# Reading the interface of a minibinder for a Pontibacter STAS/SEC14 protein

The target is a STAS/SEC14 domain-containing protein from Pontibacter: MILHKDGLFILDYDVASDILVVKWFASDTATSPELSYTMQILVEKVRSYDIKRLLIDAREDVVAVSDEEYVELNVSFAKNLVSTRLERVARLGTTNINRENFVKELVADLQTLPETHIVYKEFNDQATAKEWLQDSNRRDS

The starting design is a 64-residue minibinder: SSRKLSEEEFAELMQEMERFIARLARRIRRRRGGSSEKSARKLREFKKRIKALLMDLIRQRAQQ

The two are predicted to dock like this:
């Protein structure tokens, strides 16, 4: 069921699997305040629907904001997720290896923030990502 | 209103925060390669904003 859709992004929630899928449509033209707004809505939906599993479909992302803005958005996002009951985040990345390495390093840093309880993993395949998200009581080792 | 942090515990959290900010700034600088005055000003302002966000987390933890 669609929890939110506009010109910037879509939130599609499958109640049966408890997986929320997010995809941005305008990442190449969106401003930092617009992206901040989308991330605030995302956090609000995770909180209000008590969502445990998030799939970030970033395969077509072209991020136009500066690296400073991108990092700040994600630090704020990670900070706000601390107060939710989100357990797992899977990400489907782009084919840009330099960008994906930057994202991987950023996420590793974000996971050092205090009280973080979220397990994160990157995938190349949506079916595999959803399978991993649904694995009850499983911890990555 | 929960357990008050010791001076040592607070200093450790502040040091961890500064190391975290330094890592983020290094990653951004590496991607840029440039050394313009505008780039340096943007990075200083970025560090201030990240510090403000992280101070919120530290205050919240102190109030457990």

The site is mostly helical. It combines the target's nonpolar Val71, Val75, Phe102, Leu110 and Leu113 with its acidic Asp67, Glu68, Glu72, Glu105 and Asp109, alongside Lys79 and a loop carrying Pro114 and Glu115. Two binder helices lie against it. Below, residues numbered up to 64 are the binder's, and higher numbers are the target's.

All structures and binding outcomes here are computed, not measured. Each design is compared with the baseline, the best design so far.

## 1. Leu53Phe and Leu57Met

Is this design predicted to be an improvement or a regression over the baseline?

A regression. Leu53 rests on the target's Ser76, and phenylalanine also reaches Val75 and Lys79. Met57 packs against Lys79, which leucine only grazes. The added contacts do not explain the decline.

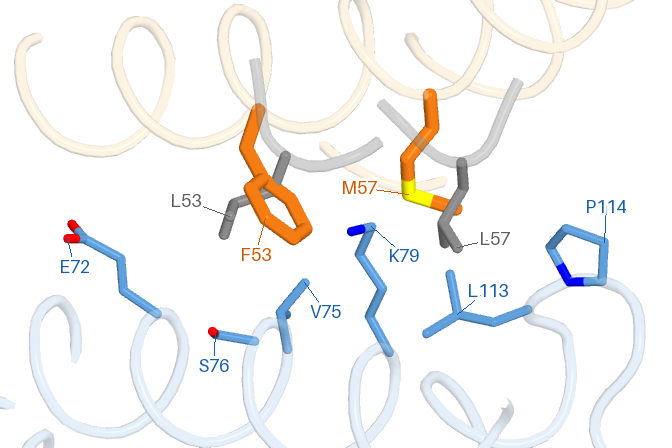
Leu53Phe and Leu57Met near the target's Val75, Ser76 and Lys79, with old side chains gray, new ones orange and target residues blue. Each close-up shows one of several predicted models, with close polar atoms joined by dashes; some don't hold up in repeat predictions, and the text doesn't count them.

## 2. Ile28Gly and Lys42Arg

How do these substitutions change predicted binding?

They erode it sharply, leaving no reliable pose. In the baseline, Ile28 lies against the target's Asp67, Glu68 and Val71, and Lys42 against Glu68. Glycine removes that side chain at 28 and tends to destabilize helices, making it the likelier cause.

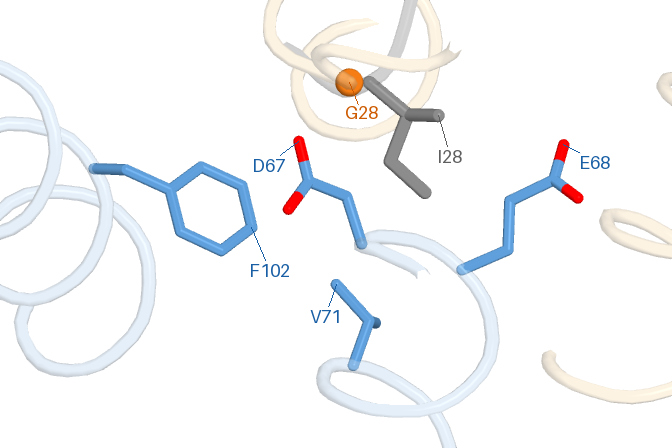
Ile28Gly with the target's Asp67, Glu68, Val71 and Phe102.

## 3. Phe20Tyr and Leu53Met

Would this pair be expected to mature affinity?

No, predicted affinity falls steeply. Phe20 nestles among the target's Val75, Asp109, Leu110 and Leu113, whereas tyrosine keeps only Asp109. Met53 adds Val75 to the existing Ser76 contact. The largely nonpolar patch around position 20 probably accommodates a hydroxyl poorly.

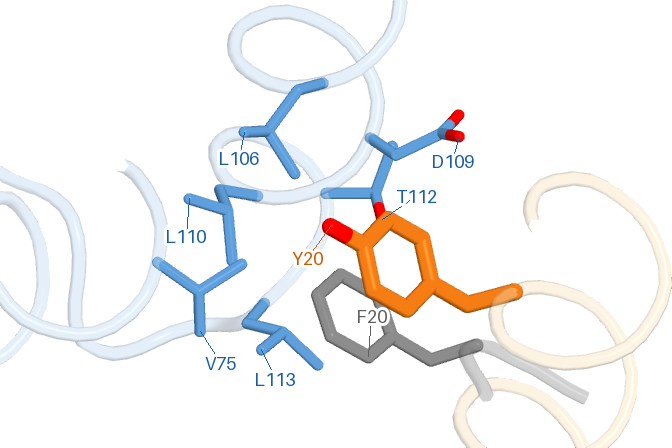
Phe20Tyr with the target's Val75, Asp109, Leu110 and Leu113.

## 4. Phe20Gln and Arg32Lys

Would these substitutions be a gain or a loss for modelled binding?

A loss. Gln20 trades phenylalanine's packing for a hydrogen bond to the target's Thr112, while Lys32 preserves the salt bridge to Glu68. Ile50 picks up Val71 and Leu57 picks up Leu113, apparently too little to make up for the missing ring.

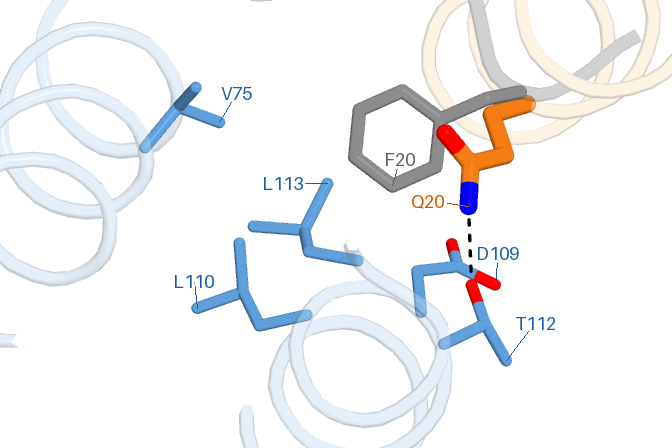
Phe20Gln with the target's Val75, Leu110, Thr112 and Leu113.

## 5. Leu24Ile and Arg31Phe

Does this design improve on the baseline's predicted binding, or regress?

It regresses. Ile24 keeps leucine's contacts with the target's Val71 and Asp109. Phe31 still meets Phe102, as Ile28 now does, but gives up arginine's packing and salt bridge with Asp67. That pairing may be worth more than relief from the like charge of nearby Arg99.

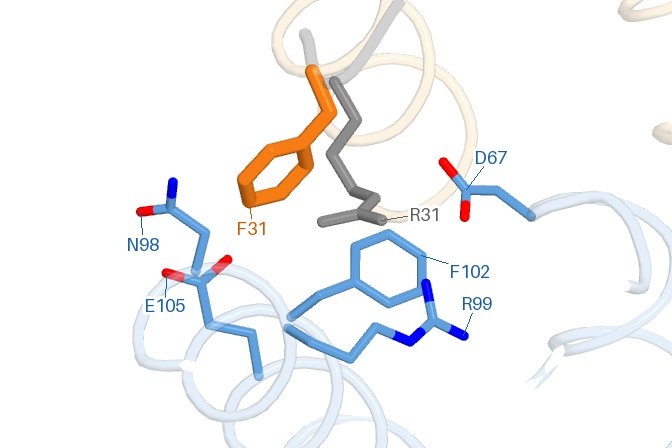
Arg31Phe with the target's Asp67, Arg99 and Phe102.

## 6. Leu24Phe and Arg31Gln

What does this pair do to computed binding?

It weakens it greatly. Phe24 adds the target's Phe102 and Leu106 to leucine's contacts, and Gln31 has just a hydrogen bond to Asp67 in place of arginine's salt bridge and packing. The pose shifts: Phe20 gains Val71 and Leu106, and Ile50 gains Val71, but Arg27 loses its bridge to Asp109. The bulky ring at 24 may push the helix out of position.

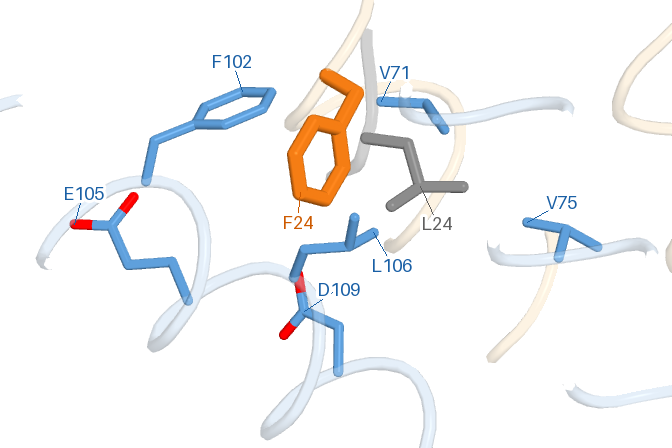
Leu24Phe with the target's Val71, Phe102, Leu106 and Asp109.

## 7. Leu53Thr and Arg61Leu

Would these count as affinity-maturing substitutions in the prediction?

Yes, predicted affinity rises. Thr53 retains the target's Ser76 and adds Lys79. Arg61 only brushes Glu115, whereas leucine packs against both Pro114 and Glu115, plausibly because a nonpolar side chain suits the proline ring. Arg23 also gains a hydrogen bond to Thr112, and Leu57 reaches Val82. Neither substitution can be credited alone, and both enter the baseline.

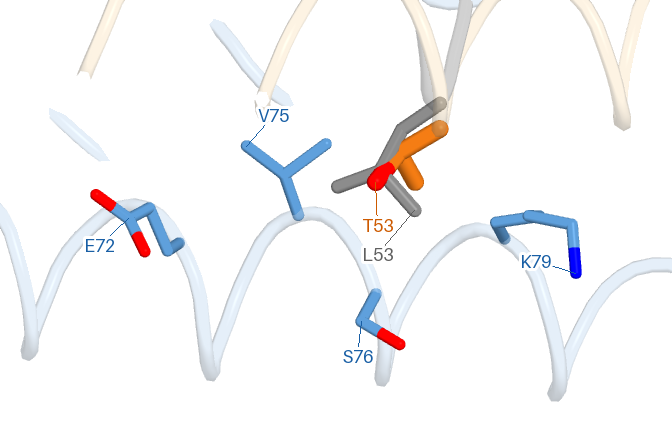
Leu53Thr with the target's Val75, Ser76 and Lys79.

## 8. Arg23Lys and Arg31Gln

Is a gain or a loss in binding expected here?

A loss. Arg23 forms a salt bridge with the target's Asp109 and a hydrogen bond with Thr112, while lysine scarcely reaches Asp109. Gln31 keeps Phe102 but loses Asp67. Arginine's reach and branched, charged tip probably matter at one or both positions.

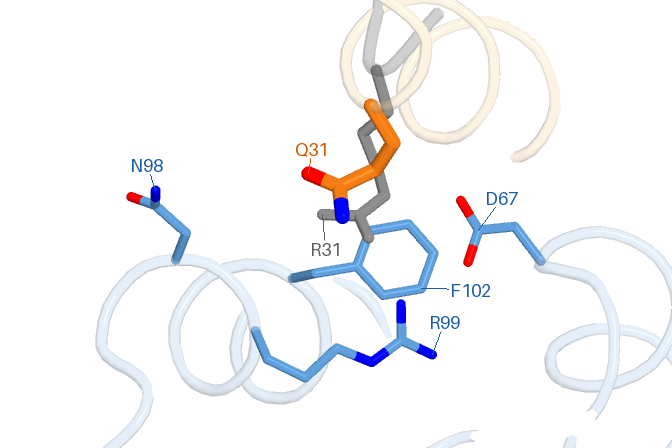
Arg31Gln with the target's Asp67, Asn98, Arg99 and Phe102.

## 9. Arg23His and Ile50Lys

Relative to the baseline, is predicted binding improved or worsened?

It is much worse, and no trustworthy pose emerges. Histidine is shorter and usually neutral, a poor stand-in for Arg23 at the target's Asp109 and Thr112. Ile50 lies against Glu72 and Val75, where lysine would bring a charge onto partly nonpolar surface. Either could be responsible.

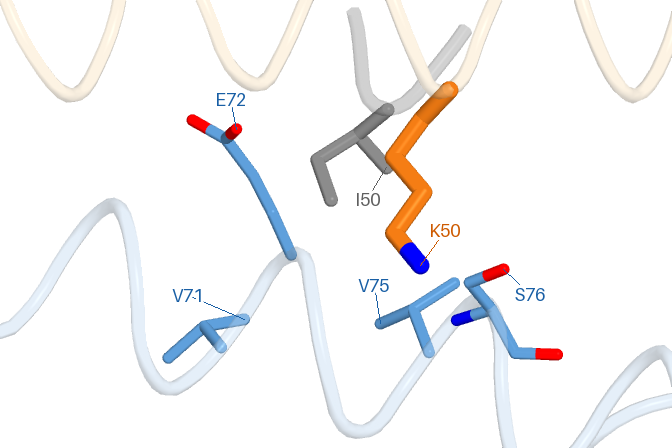
Ile50Lys laid onto the baseline's pose, with the target's Val71, Glu72 and Val75.

## 10. Phe20Lys and Arg32Tyr

How does modelled binding respond to these substitutions?

It drops severely, and the binder cannot be placed with confidence. Lysine would put a charge where Phe20 covers the target's Val75, Leu110 and Leu113, and tyrosine cannot reproduce the salt bridge between Arg32 and Glu68. The result fits a preference for a nonpolar ring at 20, without isolating it.

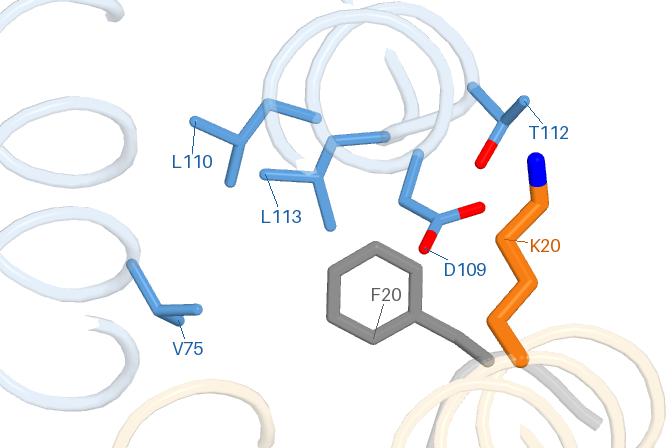
Phe20Lys laid onto the baseline's pose, with the target's Val75, Asp109, Leu110 and Leu113.

## 11. Arg27Glu and Leu57Arg

Is this pair predicted to mature affinity?

No, it erodes predicted affinity heavily and yields no dependable pose. Arg27 bridges the target's Glu105 and Asp109, both of which should repel glutamate. Leu57 contacts Lys79, Val82 and Pro114, so arginine would bring positive charge beside a lysine and two nonpolar residues.

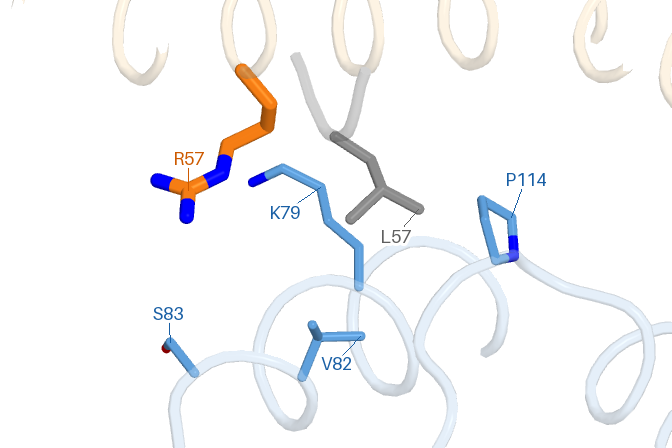
Leu57Arg laid onto the baseline's pose, with the target's Lys79, Val82 and Pro114.

## 12. Lys42Asn and Asp56Arg

Would computed binding gain or lose from these substitutions?

It would lose. The shorter Asn42 hardly meets the target's Glu68, which lysine packs against. Asp56 lies against Lys79, but arginine finds no stable partner, perhaps because like charges repel. Leu13 also slips away from Pro114.

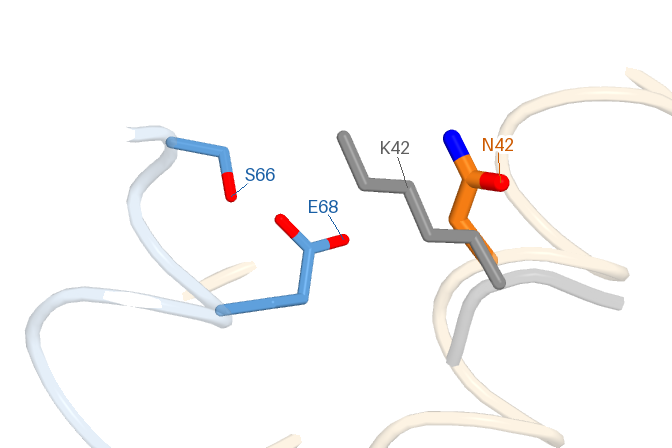
Lys42Asn with the target's Ser66 and Glu68.

## 13. Leu24Gln and Leu61Ile

Is this design a predicted improvement or regression?

An improvement. Gln24 keeps the target's Val71 and turns leucine's packing on Asp109 into a hydrogen bond, which seems apt where nonpolar and acidic surfaces meet. Ile61 preserves the Pro114 and Glu115 contacts. Arg23 gains packing with Asp109, Arg27 with Phe102 and Leu54 with Val75, although Leu57 leaves Val82. The benefit belongs to the pair, and both substitutions join the baseline.

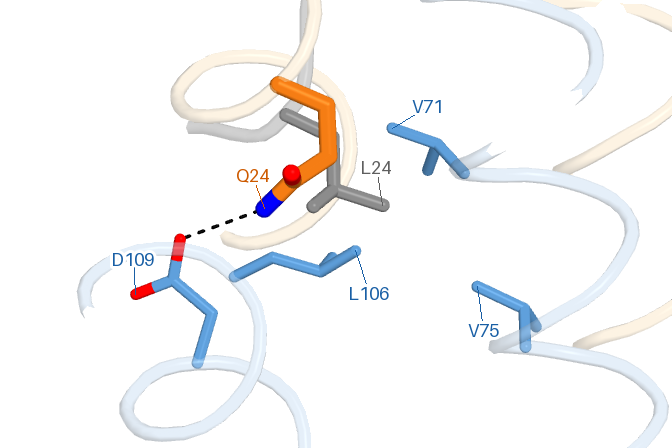
Leu24Gln with the target's Val71, Val75, Leu106 and Asp109.

## 14. Leu54Ala and Ile61Phe

What happens to predicted binding in this design?

It weakens markedly. Leu54 spans the target's Val75 and Leu113, while alanine holds no lasting contact. Phe61 meets Pro114 and Glu115 just as isoleucine does, so the gap at 54 is the more evident cause, even though Met17 now reaches Leu113.

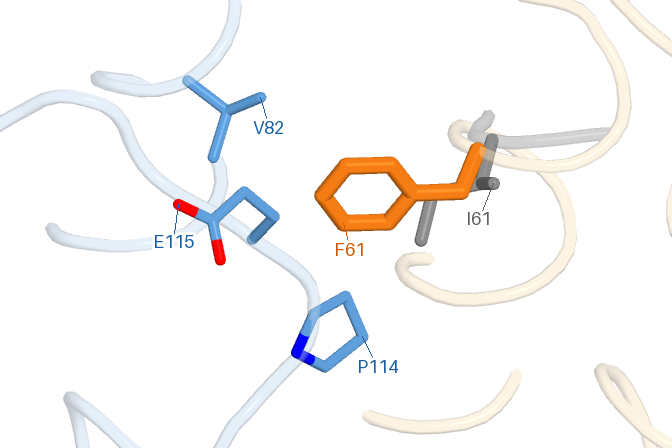
Ile61Phe with the target's Val82, Pro114 and Glu115.

## 15. Lys42Arg and Asp56Glu

Do these substitutions mature predicted affinity?

No, it stays about flat, and the baseline stands. Arg42 turns contact with the target's Glu68 into a salt bridge. Glu56 packs and pairs with Lys79, which aspartate only skims in this baseline. Competition from water may limit what these bridges add. Tolerance of Arg42 here also points toward Ile28Gly as the problem in design 2.

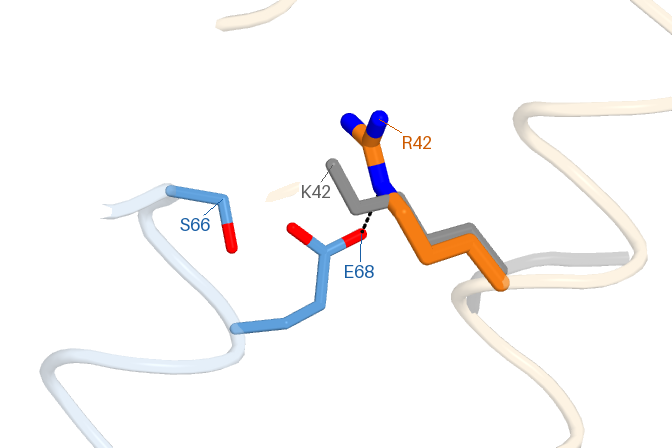
Lys42Arg with the target's Ser66 and Glu68.

## 16. Lys42Met and Thr53Val

Would this pair be a gain or a loss for predicted binding?

Neither, so the baseline is kept. Met42 all but loses lysine's contact with the target's Glu68. Val53, similar in shape to threonine, retains its current contacts with Val75 and Lys79, and Asp56 gains a salt bridge to Lys79. Neither the charge at 42 nor the hydroxyl at 53 appears essential.

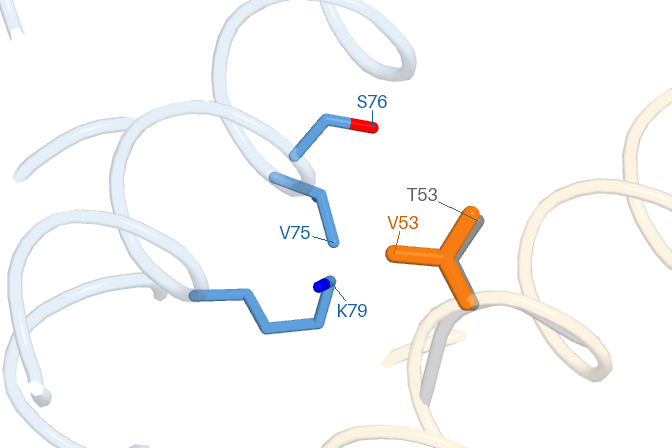
Thr53Val with the target's Val75, Ser76 and Lys79.

## What this target wants from a binder

The best design is design 13, carrying Leu24Gln, Leu53Thr and Arg61Ile relative to the start: SSRKLSEEEFAELMQEMERFIARQARRIRRRRGGSSEKSARKLREFKKRIKATLMDLIRQIAQQ

Its interface is modelled with confidence, and its predicted binding is far better than the starting design's.

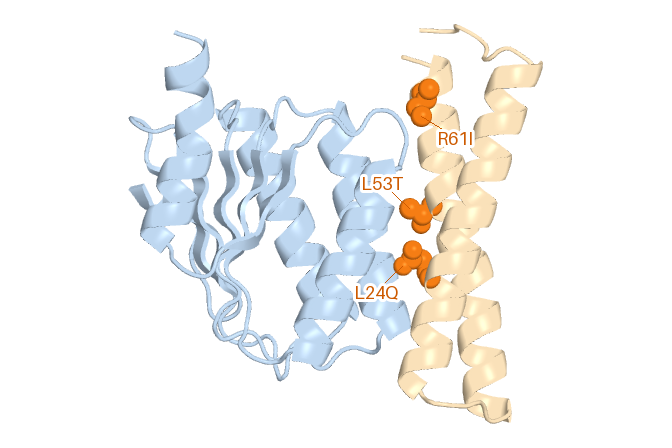
The whole final complex, with the target pale blue, the binder pale orange and side chains that differ from the start as orange spheres.

Because substitutions come in pairs, preferences at single positions are inferences. The predictions favor a nonpolar center, with Phe20, Ile50 and Leu54 covering the target's Val71, Val75, Leu110 and Leu113. Ile28 supplies packing against Asp67 and Glu68.

Around that center, they favor arginines facing the target's acids: Arg23 at Asp109, Arg27 at Glu105 and Asp109, and Arg31 at Asp67. Arg32 and Arg49 add bridges to Glu68 and Glu72. Gln24 suits the boundary, touching Val71 while hydrogen bonding to Asp109.

Along the second helix, the predictions favor small, branched threonine or valine at 53, an acid at 56 beside the target's Lys79, and aliphatic side chains at 57 and 61 against Pro114. Position 42 accepts several long side chains.

They disfavor polar or charged replacements at 20 and 50, stripping back 28 or 54, a bulky ring at 24, and charges that match the neighboring target residues at 27, 56 or 57. Extra contacts alone do not ensure better predicted binding.